The target is a bacterial HEPN domain-containing protein.

Target sequence: MLRSGAGLPADTVCFHAQQCVEKYLKALLALRGIAFPKTHNLRALMGLVPRNDQPQFSEDEQDVLTDYATGARYPGWGDVPPREAREAVKLARRIRREIRRLFPKEALPRRKR

Starting nanobody, numbered sequentially along the chain: QVQLQESGGGLVQAGGSLRLSCAASGRTSSIFATGWFRQAPGKEREFVATIRRVFGTEYYTDSVKGRFTISRDNAKNTVYLQMNSLKPDDTAVYYCAARPNKKRPRWSPGSYNYWGQGTQVTVSS

In silico complex, binder last:
């Protein structure tokens, strides 16, 4: 959640959102013993995740988040507006939550009880 | 297999307002973005505005920014173009268009796979 108003540029926030999702998809693949390439491409990683493990994450969402990490801008789409950065964080947090539910309790990062 | 139907065109005096609607039917879940183009007599079809499914991000051509607002009602599969402070230069046939991906520029008509039949907007002096 972008509660604190950390002052980060919108594209930096979106980059972190992509990195979060990439990290959790790779962790899930590792948990399942599935090899994966060194890539930022979330569609490629999602394609390796077993269907029953897949978070709700549309192909369009996968492509949009992937672009934040590659630095690529499609011609005519412009800079990231602040509202888009907030939506990207919300999406990343939901995907993180869905993936974390697939991990055994002892593998989860410590949280306040 | 997406069908688009525009409505809401008409005649209005300069400074007036109109709201265009674009109702989509068929395989609407495949749409990445829906937008509006316009074509004045003797001119090429030009980009006006588009709204992206992912995050609902809106994009506008410079000449309409601040005057036109694009919005979406997903429950009705309908996209709206609210046109305020209309000028005679806004006179054109307005076309709704939809596209399945973002790989090409949003301003290019060739990037859109589905088109409506158009609705006339006429702004009198």
């Amino acid at each position: 959640m972008l509660r604190s108003g950390a002052g980060l540029p919108a594209d930096t926030v979106c980059f972190h959102a992509q990195q979060c999702v990439e990290k959790y998809l790779k962790a899930l693949l590792a948990l399942r013993g599935i090899a994966f390439p060194k890539t930022h491409n979330l569609r490629a990683l999602m394609g390796l995740v077993p269907r029953n493990d897949q978070p709700q994450f549309s192909e369009d969402e996968q492509d949009v988040l992937t672009d934040y990490a590659t630095g690529a801008r499609y011609p005519g789409w412009g800079d990231v507006p602040p509202r888009e950065a907030r939506e990207a964080v919300k999406l990343a947090r939901r995907i993180r939550r869905e993936i974390r539910r697939l991990f055994p309790k002892e593998a989860l990062p410590r949280r306040k009880r | 297999q997406v069908q688009l139907q525009e409505s809401g065109g008409g005649l209005v005096q300069a400074g007036g307002s109109l709201r265009l609607s674009c109702a989509a039917s068929g395989r609407t879940s495949s749409i990445f973005a829906t937008g509006w183009f316009r074509q004045a007599p003797g001119k090429e079809r030009e980009f006006v505005a588009t709204i992206r499914r992912v995050f609902g991000t809106e994009y506008y051509t410079d000449s309409v920014k601040g005057r036109f607002t694009i919005s979406r009602d997903n429950a009705k599969n309908t996209v709206y173009l609210q046109m305020n402070s209309l000028k005679p230069d806004d006179t054109a046939v307005y076309y709704c268009a939809a596209r399945p991906n973002k790989k090409r520029p949003r301003w290019s008509p060739g990037s859109y796979n589905y088109w409506g039949q158009g609705t006339q907007v006429t702004v009198s002096s």

All structures and binding effects described here are predictions from computer-modelled interfaces, not measurements.

The first variant changes the binder's Lys103 to Asp, in CDR3, and is predicted to bind more weakly than the starting design. The lysine only grazes Tyr74, in a loop of the target. With aspartate, the model cannot place the binder reliably, so there are no new contacts to compare. Reversing the charge may be unhelpful near a site rich in acidic residues, but so faint an original contact explains little. The starting design remains the reference, the best design so far, on which each new mutation is made.

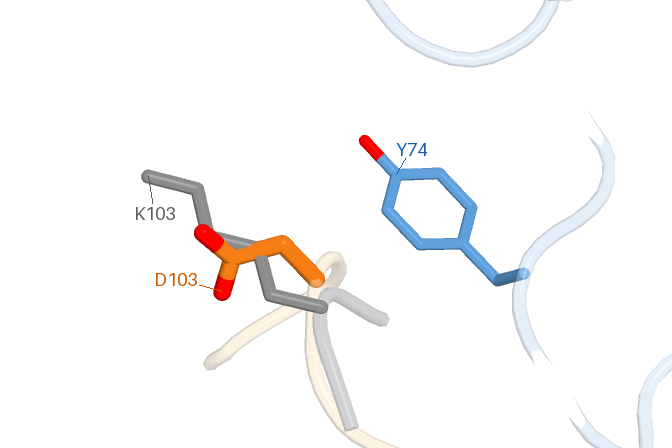
Lys103 to Asp beside target Tyr74, with the variant laid onto the earlier design's pose; in close-ups the old side chain is gray, the new one orange and the target's residues blue. These views use one predicted model apiece and draw its polar contacts as dashes; the discussion ignores those that don't recur across predictions.

Phe55 to Val, in the binder's CDR2, is strongly disfavored by the calculation. The phenylalanine lies against the target's helical residues Glu84, Glu87, Ala88 and Leu91, while its backbone forms a hydrogen bond to target Arg83. The valine variant yields no dependable binding geometry. Valine is also hydrophobic, but it is short and branched, and probably cannot cover the surface that the ring spans. Phe55 stays.

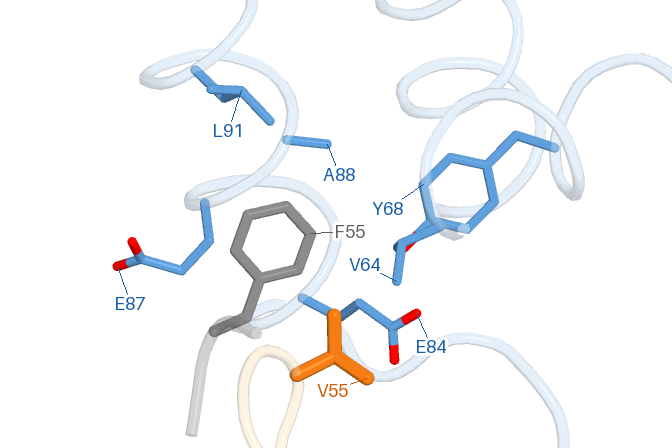
Phe55 to Val, with target Val64, Tyr68, Glu84, Glu87, Ala88 and Leu91.

With the binder's Arg106 to Tyr, in CDR3, the modelled interaction gets stronger. Arginine rests against Gly76 and Trp77 of the target loop and donates a hydrogen bond to the Gly76 backbone. Tyrosine keeps the contact with both residues and gives up the hydrogen bond. Glycine leaves the backbone exposed and tryptophan presents a broad ring, so a flat, fairly rigid side chain plausibly fits here better than a flexible charged one. This variant becomes the reference.

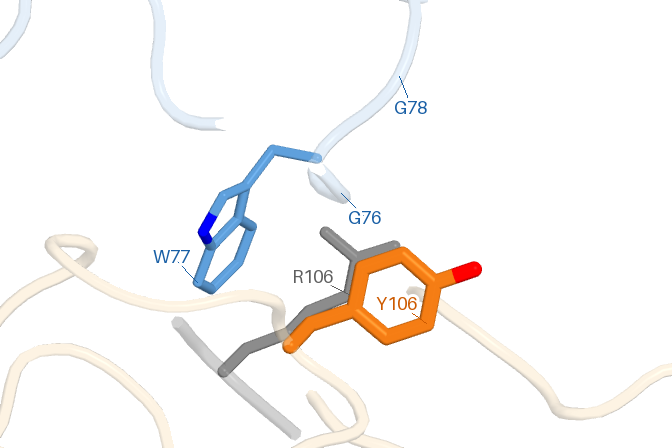
Arg106 to Tyr, with target Gly76, Trp77 and Gly78.

Changing the binder's Arg99 to Leu, also in CDR3, gives a variant that outperforms the reference in silico. Both side chains touch target Trp77. Leucine offers the indole ring a purely nonpolar neighbor and likely avoids the cost of partly burying a charge. Elsewhere, the salt bridge between binder Lys102 and target Asp67 disappears, yet the variant still comes out ahead. Leu99 is carried forward together with Tyr106.

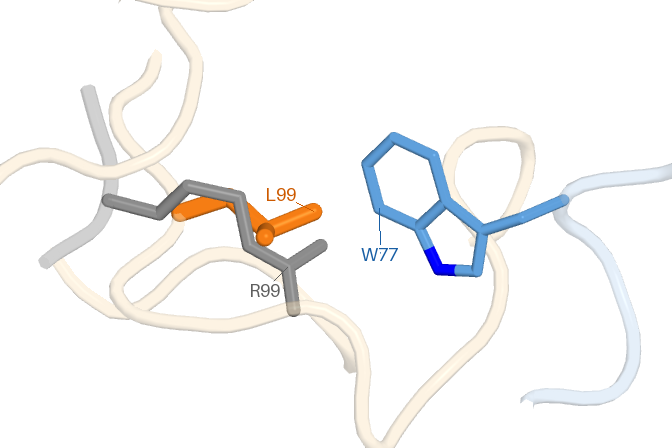
Arg99 to Leu, with target Trp77.

Tyr59 to Val, in the binder's CDR2, makes binding less likely, by the model. Valine still reaches target Trp77, as tyrosine does, but the surrounding contacts shift. Binder Leu99 and Lys102 no longer lie against Trp77, and Lys102 also loses its backbone hydrogen bond to that residue. In exchange, binder Thr50 meets Trp77, Lys102 pairs with target Asp67 again, and Tyr106 forms a hydrogen bond to the target's Gly76 backbone. The larger tyrosine probably helps hold Trp77 where CDR3 can close around it, and it is retained.

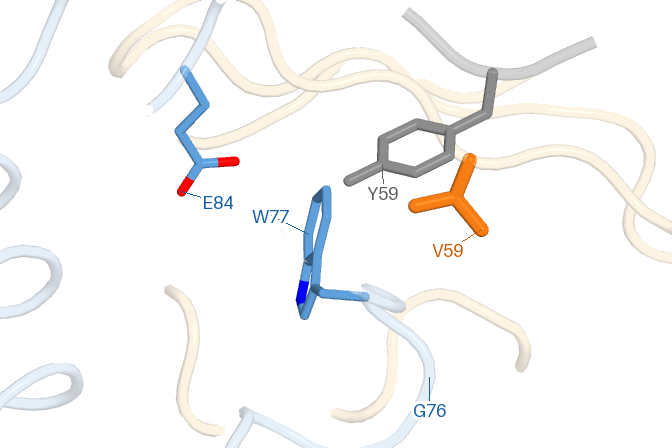
Tyr59 to Val, with target Gly76, Trp77 and Glu84.

The variant carrying Pro105 to Tyr, in the binder's CDR3, is predicted to bind much more weakly. Proline sits against target Gly76, and tyrosine extends that contact to Pro75. Binder Ala33 gains contact with Trp77 and Lys102 recovers its salt bridge to Asp67, although Lys102 stops resting against Trp77. The added contacts do not account for so large a setback. Proline restricts the backbone, and its value may lie in shaping CDR3. The mutation is dropped.

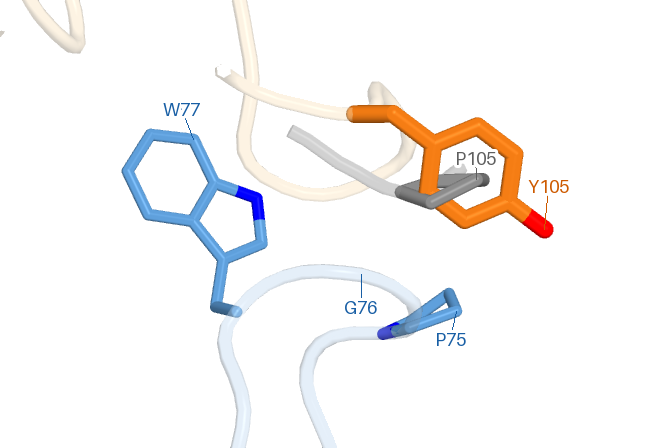
Pro105 to Tyr, with target Pro75, Gly76 and Trp77.

Tyr106 to Arg restores the binder's original residue, now in the presence of Leu99, and underperforms in silico. Arginine regains the hydrogen bond to the backbone of target Gly76 and still touches Trp77, but lacks the tyrosine's close fit against Gly76. The salt bridge from binder Lys102 to target Asp67 returns as well. Tyrosine is thus preferred with either arginine or leucine at position 99, which suggests that covering this loop is worth more than these polar contacts. The reference keeps Tyr106.

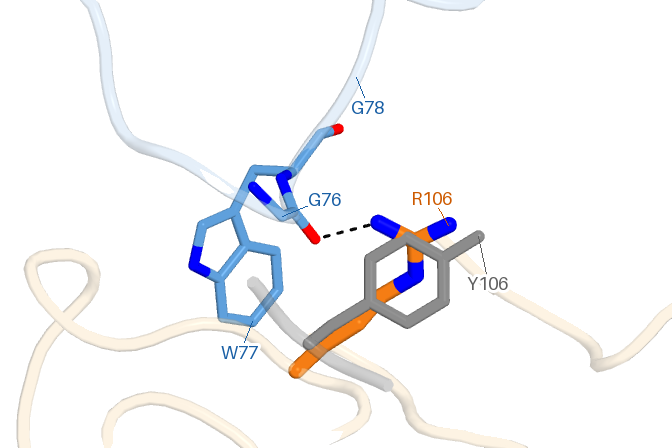
Tyr106 to Arg, with target Gly76, Trp77 and Gly78.

When the binder's Tyr106 to Val is tried, the modelled interaction gets weaker. Valine touches target Trp77 but does not reach Gly76. Binder Pro105 also loses Gly76 and Lys102 loses its fit against Trp77, while Phe32 picks up Asp60 and Val64 on a target helix. Nonpolar character alone therefore seems insufficient at position 106. Set beside the arginine result, this points to a need for a broad ring that spans both loop residues, and the tyrosine remains.

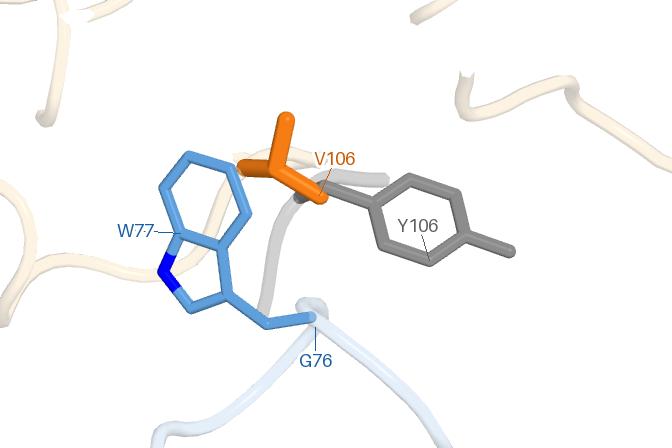
Tyr106 to Val, with target Gly76 and Trp77.

Trp107 to Leu, at the next position in the binder's CDR3, is disfavored by the calculation. The tryptophan only brushes target Gly76 in the reference, and leucine makes no consistent contact with the target. Other binder residues change partners: Phe55 loses Val64 while Phe32 gains it, and Lys102 gives up resting against Trp77 and touches Asp63. Such widespread changes from a marginal contact suggest that the bulky tryptophan supports the arrangement of the binding loops. It is left in place.

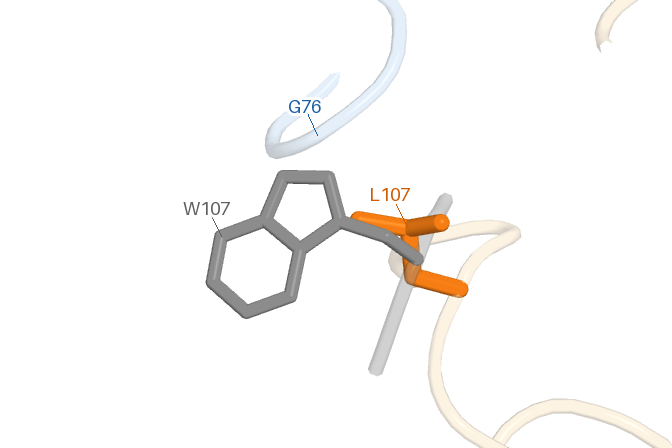
Trp107 to Leu, with target Gly76.

For the binder's Phe55 to Pro, binding is far less likely, by the model. In this reference the phenyl ring contacts Val64 and Tyr68 on one target helix and Glu84, Glu87, Ala88 and Leu91 on another, with the backbone hydrogen bonded to Arg83. No trustworthy complex emerges for the proline variant. Like valine, proline is probably too small to bridge the helices, and it may also distort the CDR2 backbone. The reference is unchanged.

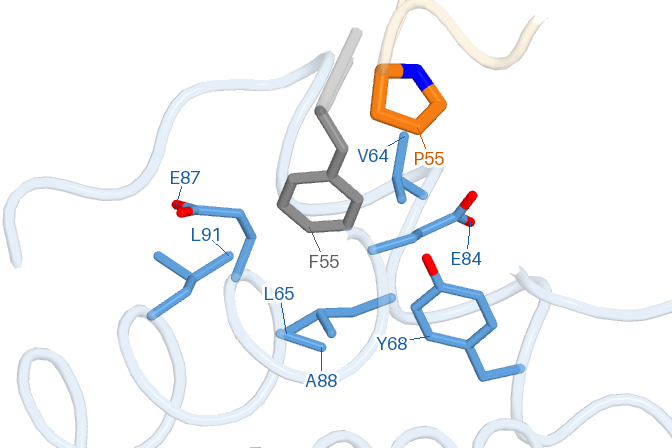
Phe55 to Pro, with target Val64, Leu65, Tyr68, Glu84, Glu87, Ala88 and Leu91.

Tyr59 to Ser in the binder underperforms by a wide margin in silico. Unlike tyrosine, serine has no lasting contact with target Trp77. Binder Leu99 and Lys102 also cease to lie against that residue, and Arg104 loses its backbone hydrogen bond to it. The Lys102 salt bridge to Asp67 and new contacts from Tyr106 and Trp107 to target Gly76 do not compensate. Valine, which still touches Trp77, costs less than serine, consistent with a need for substantial nonpolar surface at position 59. Tyr59 is kept.

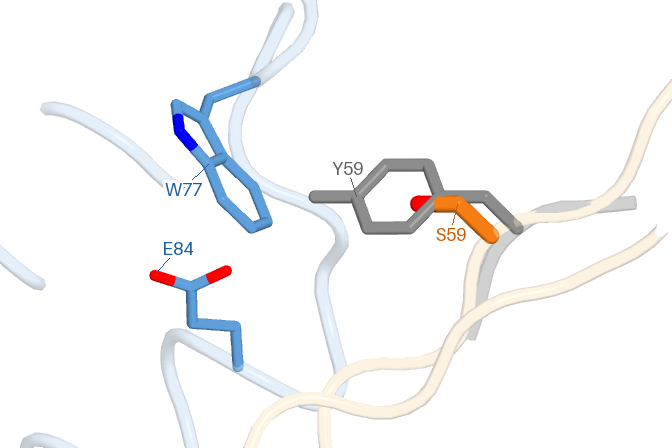
Tyr59 to Ser, with target Trp77 and Glu84.

The modelled interaction becomes much weaker with Ala33 to Met, in the binder's CDR1. Alanine lies just within reach of target Trp77, whereas the longer methionine makes no stable contact with the target. Binder Leu99 and Arg104 lose their interactions with Trp77, and Pro105 loses Gly76, although Phe32 gains Val64 and Trp107 gains Gly76. Methionine may crowd the space that receives the target's tryptophan, so a light contact need not mean there is room to grow. The alanine stays.

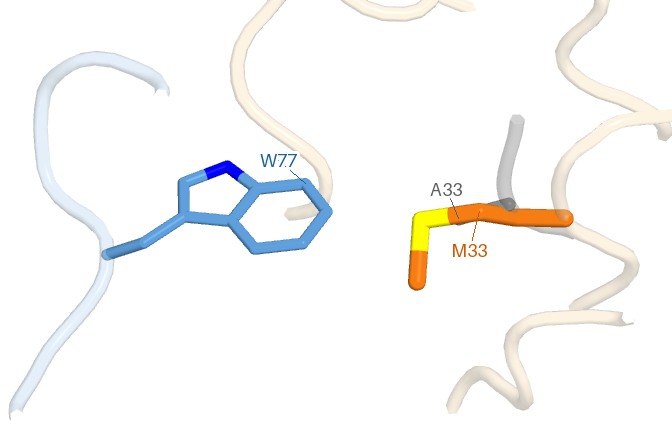
Ala33 to Met, with target Trp77.

Lys102 to Met, in the binder's CDR3, leaves predicted binding about the same. Both residues lie along target Tyr74 and Trp77 and make a backbone hydrogen bond to Trp77. Methionine resembles the hydrocarbon stretch of lysine without its charge, and this reference has no salt bridge to Asp67 to lose. The useful features here appear to be a long, unbranched side chain and the backbone itself. With nothing gained, Lys102 is retained.

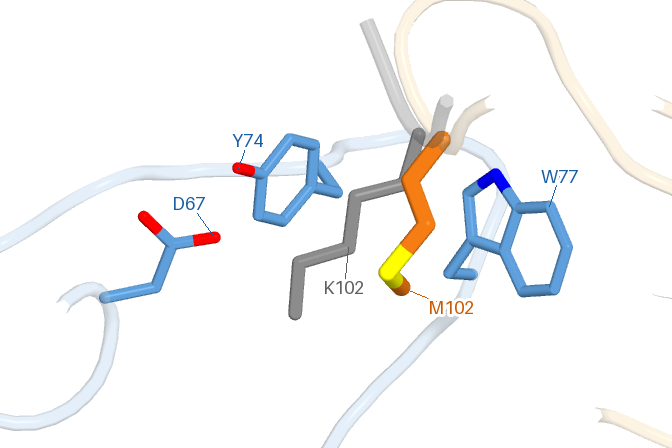
Lys102 to Met, with target Asp67, Tyr74 and Trp77.

The binder's Arg52 to Lys, in CDR2, is favored by the calculation. Lysine preserves both roles of the arginine, touching target Trp77 and forming a salt bridge with Glu84. Elsewhere, binder Lys102 pairs with Asp67 while keeping its hold on Trp77, and Trp107 settles against Gly76. The slimmer lysine may let the neighboring loops seat better, though its own unchanged partners do not reveal the cause. This variant, with Lys52, Leu99 and Tyr106, becomes the reference.

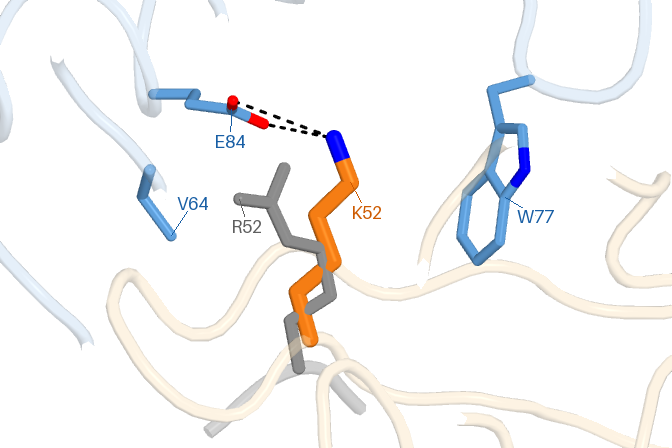
Arg52 to Lys, with target Val64, Trp77 and Glu84.

Pro105 to Tyr, now made in the binder that carries Lys52, is predicted to bind more weakly. Tyrosine touches target Gly76 just as proline does, and binder Lys103 gains a contact with Tyr74. The penalty is smaller than before, and again the contacts do not explain it. Seeing the same direction in both settings supports the inference that proline contributes through loop shape. Pro105 remains.

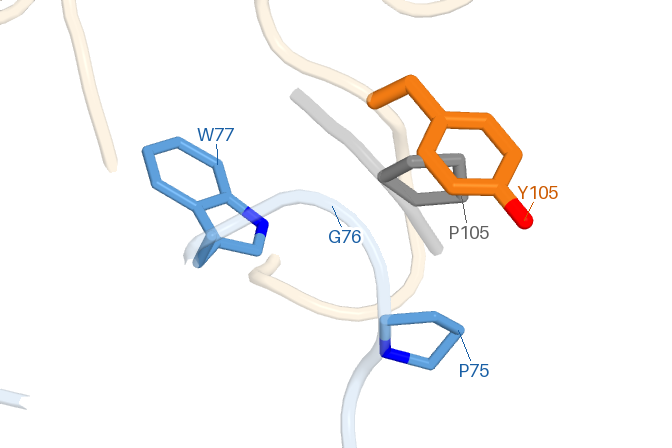
Pro105 to Tyr, with target Pro75, Gly76 and Trp77.

With Phe55 to Tyr, the binder falls far behind the reference in silico. The phenylalanine here contacts target Val64, Leu65, Tyr68, Glu84, Glu87, Ala88 and Leu91. Tyrosine keeps Val64, Glu84 and Glu87 and makes a backbone hydrogen bond to Arg83, but loses Leu65, Tyr68, Ala88 and Leu91. Neighboring binder Val54 also loses target Glu61. The added hydroxyl probably finds neither room nor a partner in the nonpolar interior of this groove, keeping the ring from seating fully. Phenylalanine is kept, having been strongly preferred over both smaller residues and its closest aromatic relative.

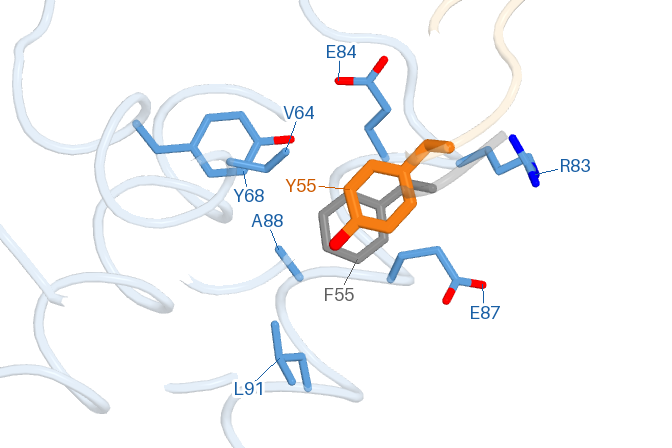
Phe55 to Tyr, with target Val64, Tyr68, Arg83, Glu84, Glu87, Ala88 and Leu91.

The same chemical change in the binder's CDR1, Phe32 to Tyr, is neither favored nor disfavored by the calculation. Either ring lies against target Trp77. In contrast to position 55, this site seems to have room for a hydroxyl, perhaps facing solvent, without rewarding it. The reference keeps Phe32.

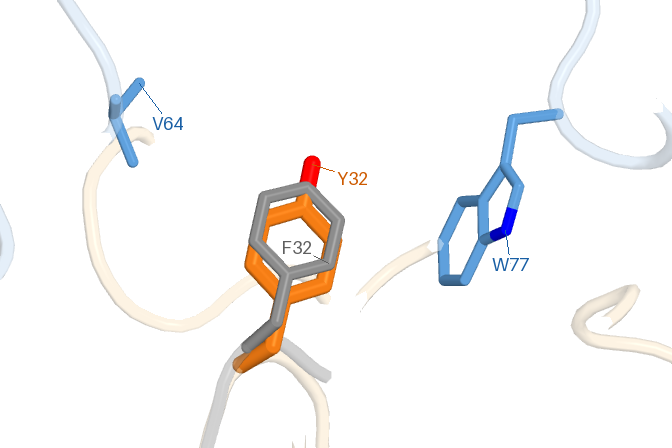
Phe32 to Tyr, with target Val64 and Trp77.

Thr57 to Ser, in the binder's CDR2, makes no appreciable difference to the modelled interaction. Threonine touches target Pro81 and forms a hydrogen bond to Glu84. Serine, lacking the methyl group, keeps the hydrogen bond and loses the Pro81 contact, which therefore appears to contribute little. Thr57 is retained.

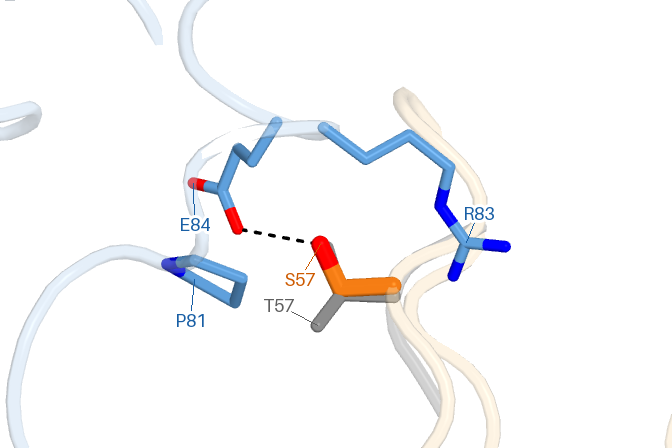
Thr57 to Ser, with target Pro81, Arg83 and Glu84.

The best design overall combines Arg52 to Lys, Arg99 to Leu and Arg106 to Tyr. It is predicted to bind much more tightly than the starting nanobody, and its interface is modelled with confidence.

Final sequence: QVQLQESGGGLVQAGGSLRLSCAASGRTSSIFATGWFRQAPGKEREFVATIKRVFGTEYYTDSVKGRFTISRDNAKNTVYLQMNSLKPDDTAVYYCAALPNKKRPYWSPGSYNYWGQGTQVTVSS

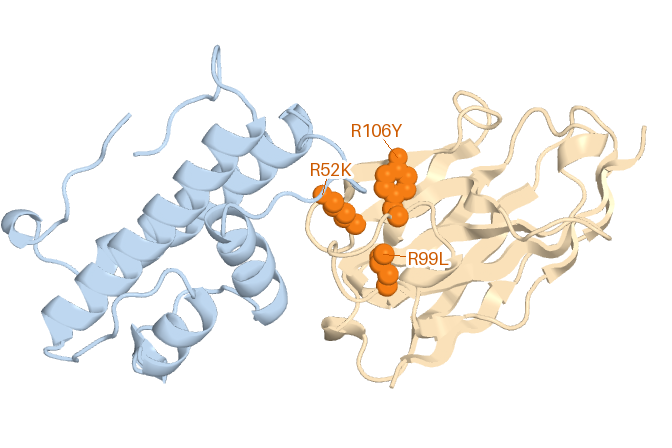
The whole final complex, with the target pale blue, the binder pale orange and the side chains that differ from the start shown as orange spheres.

The predictions favor a binder that grips two features of this target. One is the loop from Tyr74 to Trp77, whose tryptophan is surrounded by residues from all three CDRs. The preferred binder residues are a large aromatic at 59, leucine over arginine at 99, a small side chain at 33 and a tyrosine at 106 that covers both Gly76 and Trp77. Pro105 and Trp107 are best retained, probably for the shape they give CDR3. Position 102 accepts lysine or methionine, and position 32 phenylalanine or tyrosine.

The other feature is the groove between the target helices bearing Val64, Leu65 and Tyr68 on one side and Ala88 and Leu91 on the other. Here the predictions strongly favor phenylalanine at binder position 55, with Val54 alongside. Polar residues meet the acidic rim: Lys52, preferred over arginine, pairs with Glu84, threonine or serine at 57 hydrogen bonds to the same residue, and Arg53 pairs with Asp60.

The calculations argue against shrinking binder residues 55, 59, 106 or 107, adding a hydroxyl at 55, putting bulk at 33 or 105, and placing aspartate at 103. They also caution against trading close packing for polar contacts, since the salt bridge to target Asp67 appears in favored and disfavored variants alike. What they most consistently reward is a filled helical groove and a snug enclosure of the target's Trp77.